# Fitting a nanobody to a Bacillaceae group-specific protein

A histidine on a helix of the target, a group-specific protein from Bacillaceae, sits among aromatic side chains of the starting nanobody. All structures and binding effects described here are predicted by computation rather than measured in a laboratory.

Target sequence: MRFYLASSFRNVEAVRMLATSLKKLGYTQTYDWTQHQRASEVHELKAIGELEKQAVERADLFILLLPAGKGSHVELGLALAHHKPILIYSPPGTVVDPSTFYYLNGVTHRESELNDLPTIIDEWVRST

Starting binder: EVQLVESGGGLVQAGGSLRLSCVASGITYPTFVLAWYRQPPGNERDWVATIDDGITVYADSVKGRFTVSRDNAKNTLYLQMNSLEPEDTATYYCWDLRYRIWGQGTLVTVSS

Predicted structure:
Amino acid sequence: MRFYLASSFRNVEAVRMLATSLKKLGYTQTYDWTQHQRASEVHELKAIGELEKQAVERADLFILLLPAGKGSHVELGLALAHHKPILIYSPPGTVVDPSTFYYLNGVTHRESELNDLPTIIDEWVRST
Amino acid sequence: EVQLVESGGGLVQAGGSLRLSCVASGITYPTFVLAWYRQPPGNERDWVATIDDGITVYADSVKGRFTVSRDNAKNTLYLQMNSLEPEDTATYYCWDLRYRIWGQGTLVTVSS
């Protein structure tokens, strides 16, 4: 089962921790964008954009870790268009600025401590 | 200090092939995002291909003709260019995302 994690660059630690835990459960990450600095120049964006797009398209599961940025919401749109199972995660007590797209069919919401999320995802996968 | 040096450019007839090399020095762990760009005469640099962790992606204009690869033991990025066309005439640069550095470029000229 292949997964893609989307979030903001400020959330890199949480993304890495979750990716490590999911890999231990036997999941495969399609692309690890946390390996490089945030791209901002046009030539950087061109180099990385196709990698990220194909990684979302190859994924069996799309997981959005809030708080997230505009790039991750574009990726959410790609996942929706490709009918991927989507999980949106928020930490406890986080005020979420909602989007209408969070409430479309195929989008699941979870709030938990980060350490519990790998188990929650594994249960979610078995129920879908 | 990290440096990238391209080589392998030259004059080739349309339909021909060339293999470009980009040697990285001063890098201890060369498993970074590496890319090829090209700058046609009088134009801006344009993206050609990227390799990261064995995953390769290509601009539409070069798909099926160009192949990017790397040899981590030699800290070398390669671009195999087949079925070359006059529009492929450009200075080719390699680029590293982590260090945000360019090589000096290697000129490829494709004659009709």

Numbering is sequential along each chain and follows no antibody scheme. The histidine is target His43, met by binder Tyr37, Trp95 and Trp102. Farther along the helix, binder Trp47 covers target Lys46, Ala47 and Glu50, and the CDR2 loop lies over target Leu51. Each trial mutates the best design so far, called the parent.

## Trial 1: Arginine 98 to lysine

Q: Binder Arg98, in CDR3, has no stable target contact. What does lysine do here?

A: Predicted binding is about the same, and the parent stays. Lys98 grazes target His36, while binder Phe32 gains contact with target Gln35 and binder Trp47 loses target Lys46. These shifts may offset each other.

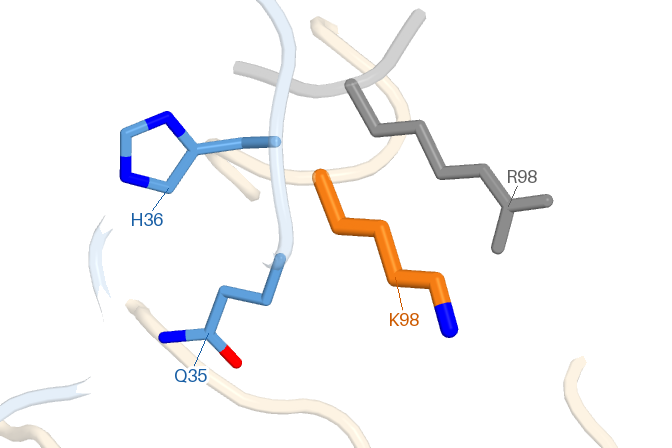
Arginine 98 to lysine, with the old side chain gray, the new one orange, and target Gln35 and His36 blue. Here and below, any dashes link polar atoms that lie close in one sampled model; the text counts only contacts that most of the models share.

## Trial 2: Phenylalanine 32 to histidine

Q: Binder Phe32, in CDR1, also lacks a steady partner. How does histidine compare?

A: The modelled interface improves, and the mutation is kept. His32 only brushes target Gln35, but the backbone of binder Leu97 and Arg98 now hydrogen bonds to target Gln37, replacing a bond from binder Arg100. The benefit may be indirect.

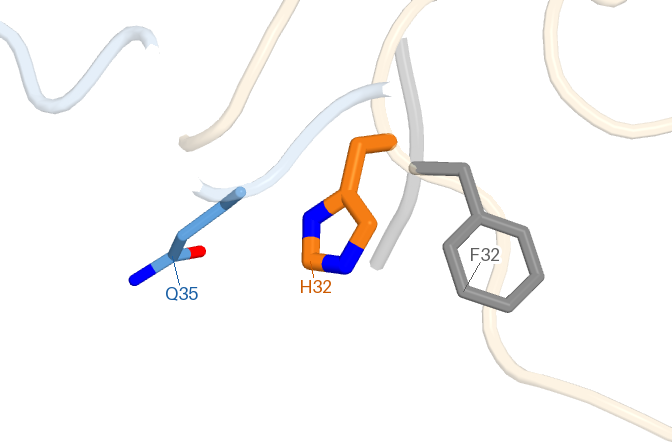
Phenylalanine 32 to histidine, beside target Gln35.

## Trial 3: Valine 57 to asparagine, leucine 97 to arginine, arginine 100 to leucine

Q: Binder Val57 touches target Glu50, Leu51 and Gln54. In CDR3, Leu97 contacts target His36, Gln37, Glu44 and Ile48, and Arg100 bonds to target Arg38 and Glu44. What if all three change?

A: The variant is a far poorer predicted binder, cannot be placed reliably, and is dropped. Lost nonpolar packing and charge pairing are plausible causes, but no single mutation can be blamed.

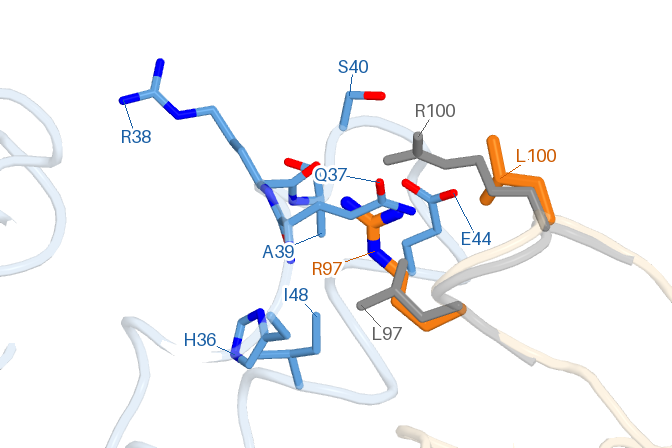
Leucine 97 to arginine and arginine 100 to leucine, overlaid on the parent's pose near target His36, Glu44 and Ile48.

## Trial 4: Arginine 100 to lysine

Q: Binder Arg100 forms a salt bridge with target Glu44 and a hydrogen bond to the backbone of target Arg38. How does another positive residue fare?

A: The mutation is computed to be unfavorable, so arginine stays. Lys100 keeps the salt bridge but loses the hydrogen bond, suggesting that arginine's broad guanidinium group offers more than charge.

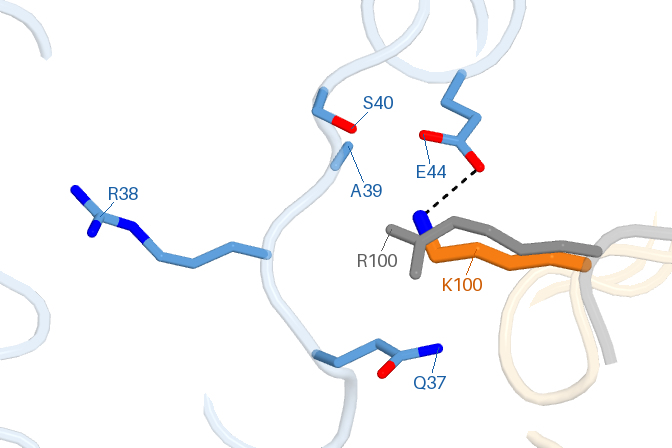
Arginine 100 to lysine, near target Arg38 and Glu44.

## Trial 5: Glycine 54 to valine

Q: Binder Gly54, in CDR2, makes no lasting target contact. What follows from adding a side chain?

A: The result is a better predicted binder and becomes the parent. Val54 rests against target Thr28 and Thr30. Nearby, binder Ile55 trades target Tyr31 for Ala55 and Arg58, binder Val33 reaches target Leu51, and binder Asp52 loses a hydrogen bond to target Tyr31. The added packing probably outweighs the losses.

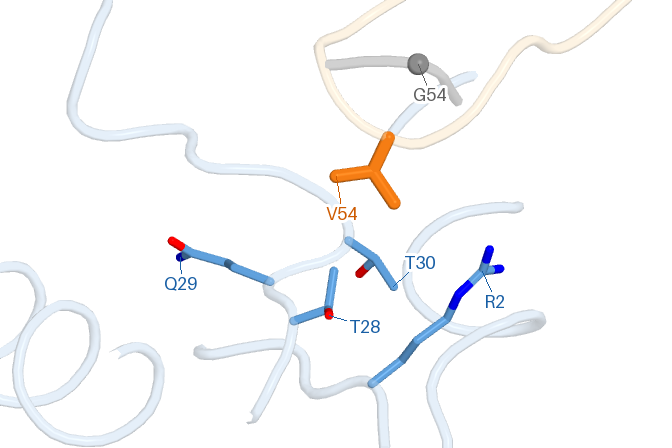
Glycine 54 to valine near target Thr28 and Thr30, with the old binder overlaid on the new pose.

## Trial 6: Threonine 28 to serine

Q: Binder Thr28, in CDR1, has no regular partner on the target. What does removing its methyl group do?

A: The modelled interface is essentially unchanged, and the parent stays. Serine finds no partner either, which likely explains the result.

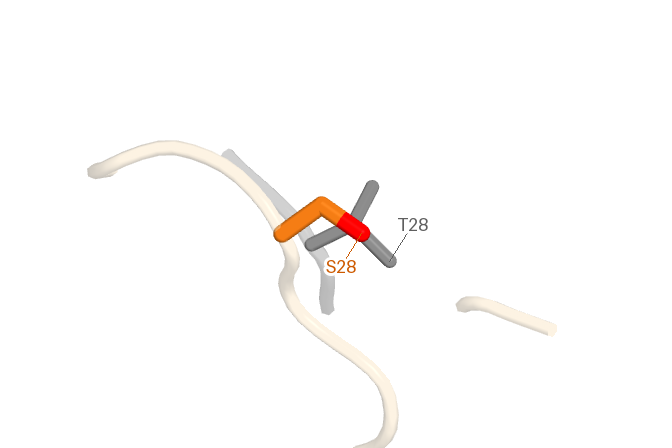
Threonine 28 to serine, with no target residue close enough to draw.

## Trial 7: Isoleucine 55 to glutamine, valine 57 to asparagine, leucine 97 to valine

Q: Binder Ile55 lies against target Leu51, Gln54, Ala55 and Arg58; binder Val57 against target Glu50 and Gln54; and binder Leu97 against target His36 and Ile48. How do two amides and a shorter side chain fare?

A: The modelled interface deteriorates sharply, and the parent stays. No dependable pose emerges. The amides may suit the helix poorly, or Val97 may fall short, but these effects cannot be separated.

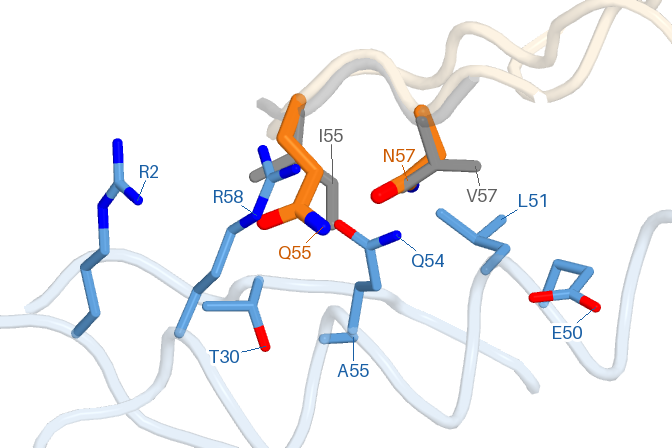
Isoleucine 55 to glutamine and valine 57 to asparagine, overlaid on the parent's pose near target Glu50, Leu51 and Gln54.

## Trial 8: Valine 57 to alanine

Q: Binder Val57 sits against target Glu50 and Gln54. What happens when it shrinks?

A: The mutation is computed to be favorable and is carried forward. Ala57 keeps those contacts, although hydrogen bonds from binder Thr56 to target Arg58 and from binder Arg100 to target Arg38 disappear. A methyl group may fit where a branched side chain crowds the helix.

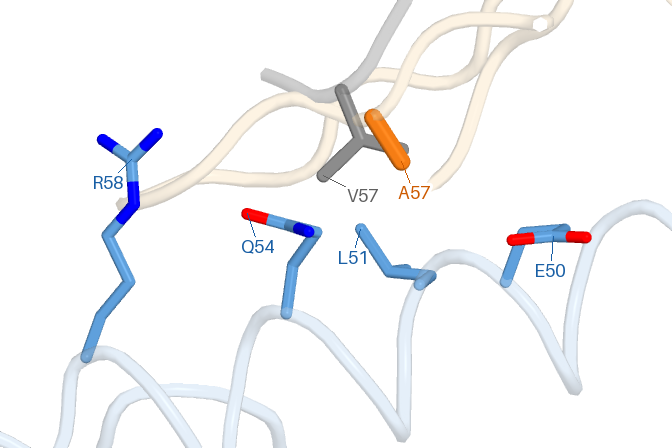
Valine 57 to alanine, near target Glu50 and Gln54.

## Trial 9: Threonine 56 to alanine

Q: Binder Thr56, in CDR2, just skims target Gln54. How does alanine compare?

A: The modelled interface improves, giving a new parent. Ala56 skims the same residue, so the contacts do not explain the gain.

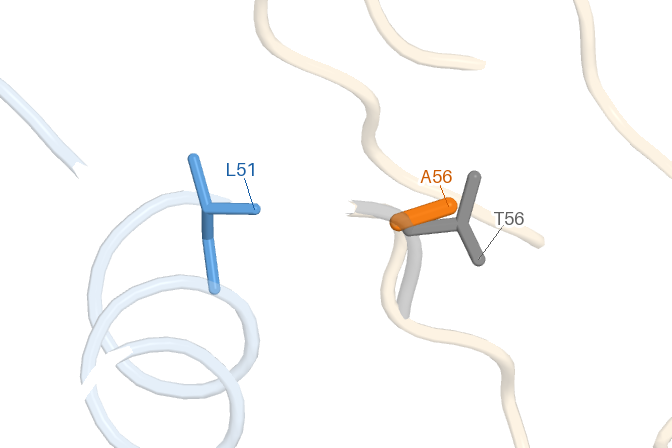
Threonine 56 to alanine, with target Leu51.

## Trial 10: Isoleucine 55 to valine

Q: Binder Ile55 covers target Leu51, Gln54, Ala55 and Arg58. What does trimming one carbon do?

A: The computed effect is neutral, and the parent stays. Val55 exchanges target Gln54 for Thr30 and keeps the rest, so either branched nonpolar residue seems to serve.

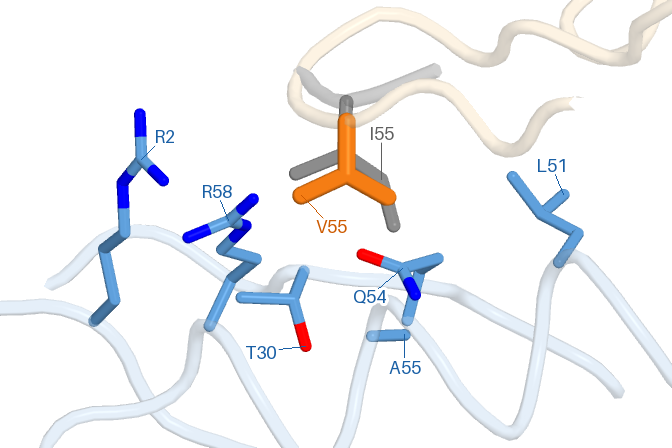
Isoleucine 55 to valine, near target Thr30, Leu51, Ala55 and Arg58.

## Trial 11: Alanine 57 to glycine

Q: Binder Ala57 meets target Glu50 and Gln54. What if it shrinks again?

A: Glycine gives a much poorer predicted binder and is discarded. It merely grazes target Gln54, and binder Thr50 loses its hydrogen bond to the backbone of target Ala47. Removing the methyl probably leaves a gap and loosens CDR2.

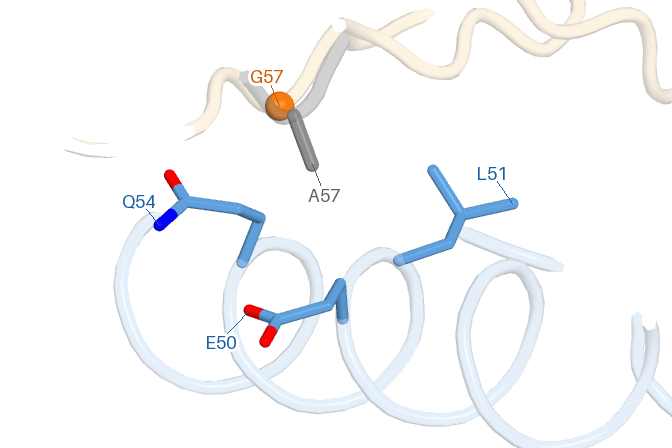
Alanine 57 to glycine, near target Glu50, Leu51 and Gln54.

## Trial 12: Threonine 31 to glycine, isoleucine 55 to valine, leucine 97 to phenylalanine

Q: Binder Thr31, in CDR1, has no steady contact, binder Ile55 covers the patch around target Leu51, and binder Leu97 touches target His36 and Ile48. What does this combination do?

A: It is computed to be favorable and becomes the parent. Phe97 spans target His36, Glu44, Ala47 and Ile48. Binder Val55 holds target Leu51, Ala55 and Arg58, while binder Gly31 brushes target Gln35. Since Val55 alone is neutral, the ring's wider coverage is a plausible cause, but it is not tested separately.

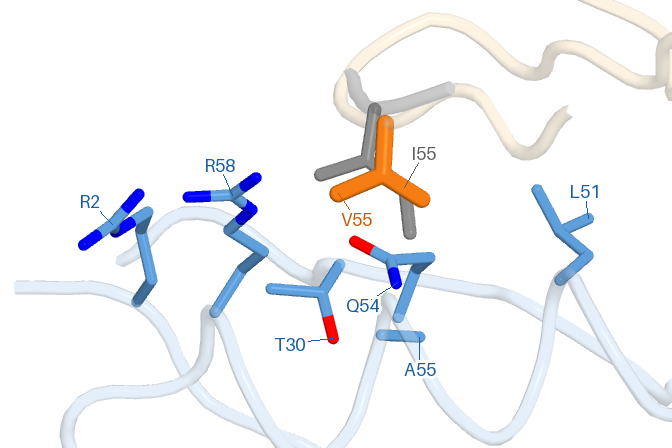
Isoleucine 55 to valine, near target Leu51, Ala55 and Arg58.

## Trial 13: Alanine 57 to valine

Q: Binder Ala57 now leans only on target Glu50. How does valine fare in this parent?

A: The modelled interface deteriorates greatly, so alanine stays. Val57 contacts target Leu51 and Gln54 instead, while binder Val33, Thr50 and Val54 lose target Tyr31, Leu51 and Thr30, respectively. The extra bulk appears to push its neighbors away from the target.

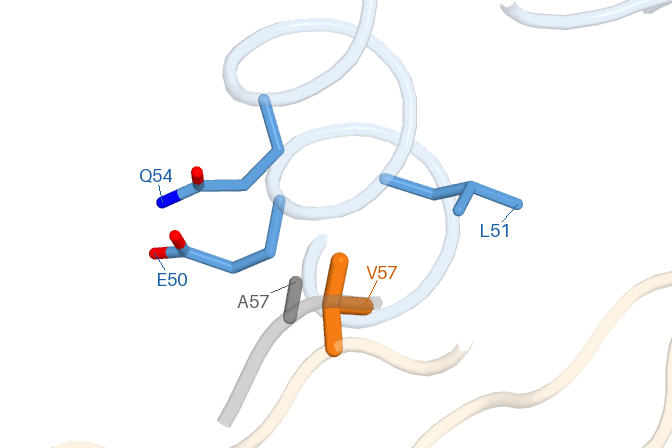
Alanine 57 to valine, near target Glu50, Leu51 and Gln54.

## Trial 14: Isoleucine 51 to valine

Q: Binder Ile51, in CDR2, lightly touches target Leu51. What does shortening it do?

A: Predicted binding holds level, and the parent stays. Val51 makes the same glancing contact, so the missing carbon probably contributes little.

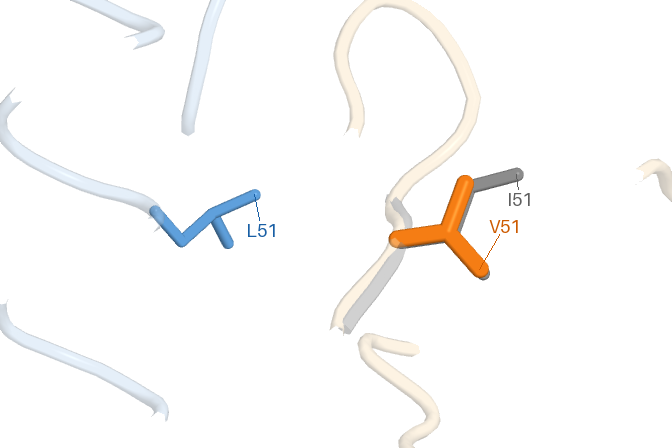
Isoleucine 51 to valine, beside target Leu51.

## Trial 15: Tyrosine 99 to glutamate

Q: Binder Tyr99, in CDR3, has no persistent target contact. What does a negative charge do here?

A: The variant is a comparable predicted binder and is not adopted. Glu99 also lacks a partner, which may explain the tolerance, although binder Trp95 loses contact with target Glu44.

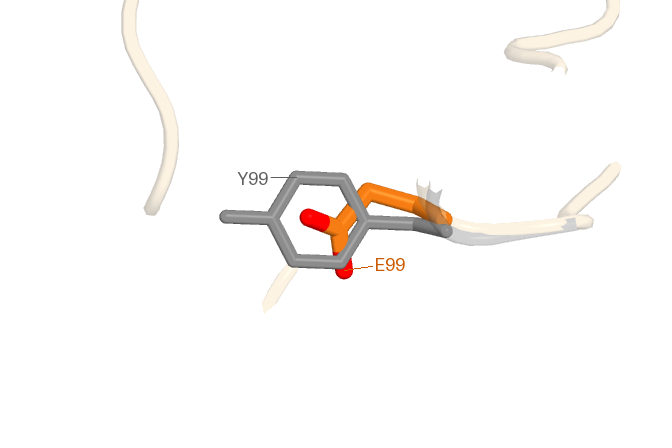
Tyrosine 99 to glutamate, with no target residue near enough to show.

## Trial 16: Threonine 50 to aspartate, aspartate 52 to glutamate, tryptophan 95 to tyrosine

Q: Binder Thr50 rests on target Leu51; binder Asp52 skims target Thr30, Tyr31 and Leu51; and binder Trp95 meets target His43 and Glu44. What comes of replacing them together?

A: The combination is computed to be strongly unfavorable and is dropped. It yields no trustworthy pose. A charge against target Leu51 or a smaller ring against target His43 could be costly, though no mutation is isolated.

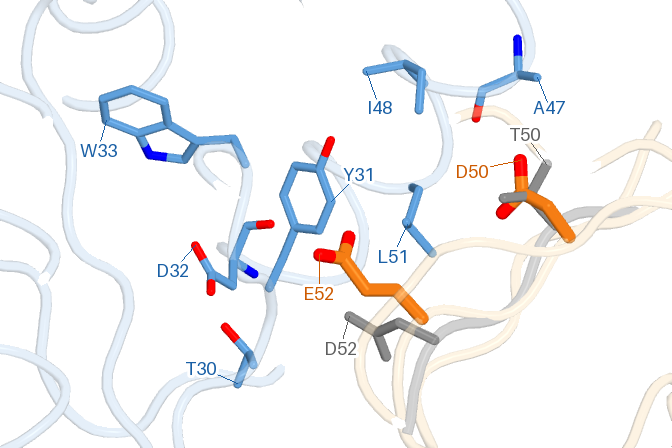
Aspartate 52 to glutamate and threonine 50 to aspartate, overlaid on the parent's pose near target Tyr31, Ala47 and Leu51.

## The resulting design

The best design comes from trial 12. It is a far better predicted binder than the start, with a confidently modelled interface. Its mutations leave Gly31, His32, Val54, Val55, Ala56, Ala57 and Phe97 in place.

Final binder: EVQLVESGGGLVQAGGSLRLSCVASGITYPGHVLAWYRQPPGNERDWVATIDDVVAAYADSVKGRFTVSRDNAKNTLYLQMNSLEPEDTATYYCWDFRYRIWGQGTLVTVSS

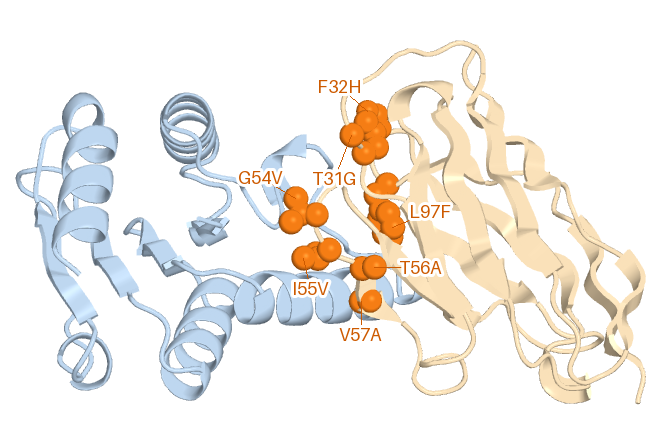
The final complex, with the target pale blue, the binder pale orange and side chains that differ from the start as orange spheres.

## What this target wants

The predictions favor aromatic side chains around target His43, supplied by binder Tyr37, Trp95 and Trp102, with binder Trp47 and Phe97 covering the helix near target Ala47. None of these is tested alone. At binder position 100, arginine is preferred to lysine and ends up paired with target Glu41 and Glu44.

Around target Leu51, the models favor compact, uncharged residues: binder Val33, Thr50, and valine or isoleucine at 55. Binder Val54 extends this surface to target Thr28 and Thr30. Alanine is preferred at binder positions 56 and 57, and histidine at 32.

Avoid glycine or valine at binder position 57, where the modelled fit is tight. Be wary, too, of combinations that put amides or charges at binder packing positions 50, 55, 57 and 97, since each one tried is a far poorer predicted binder.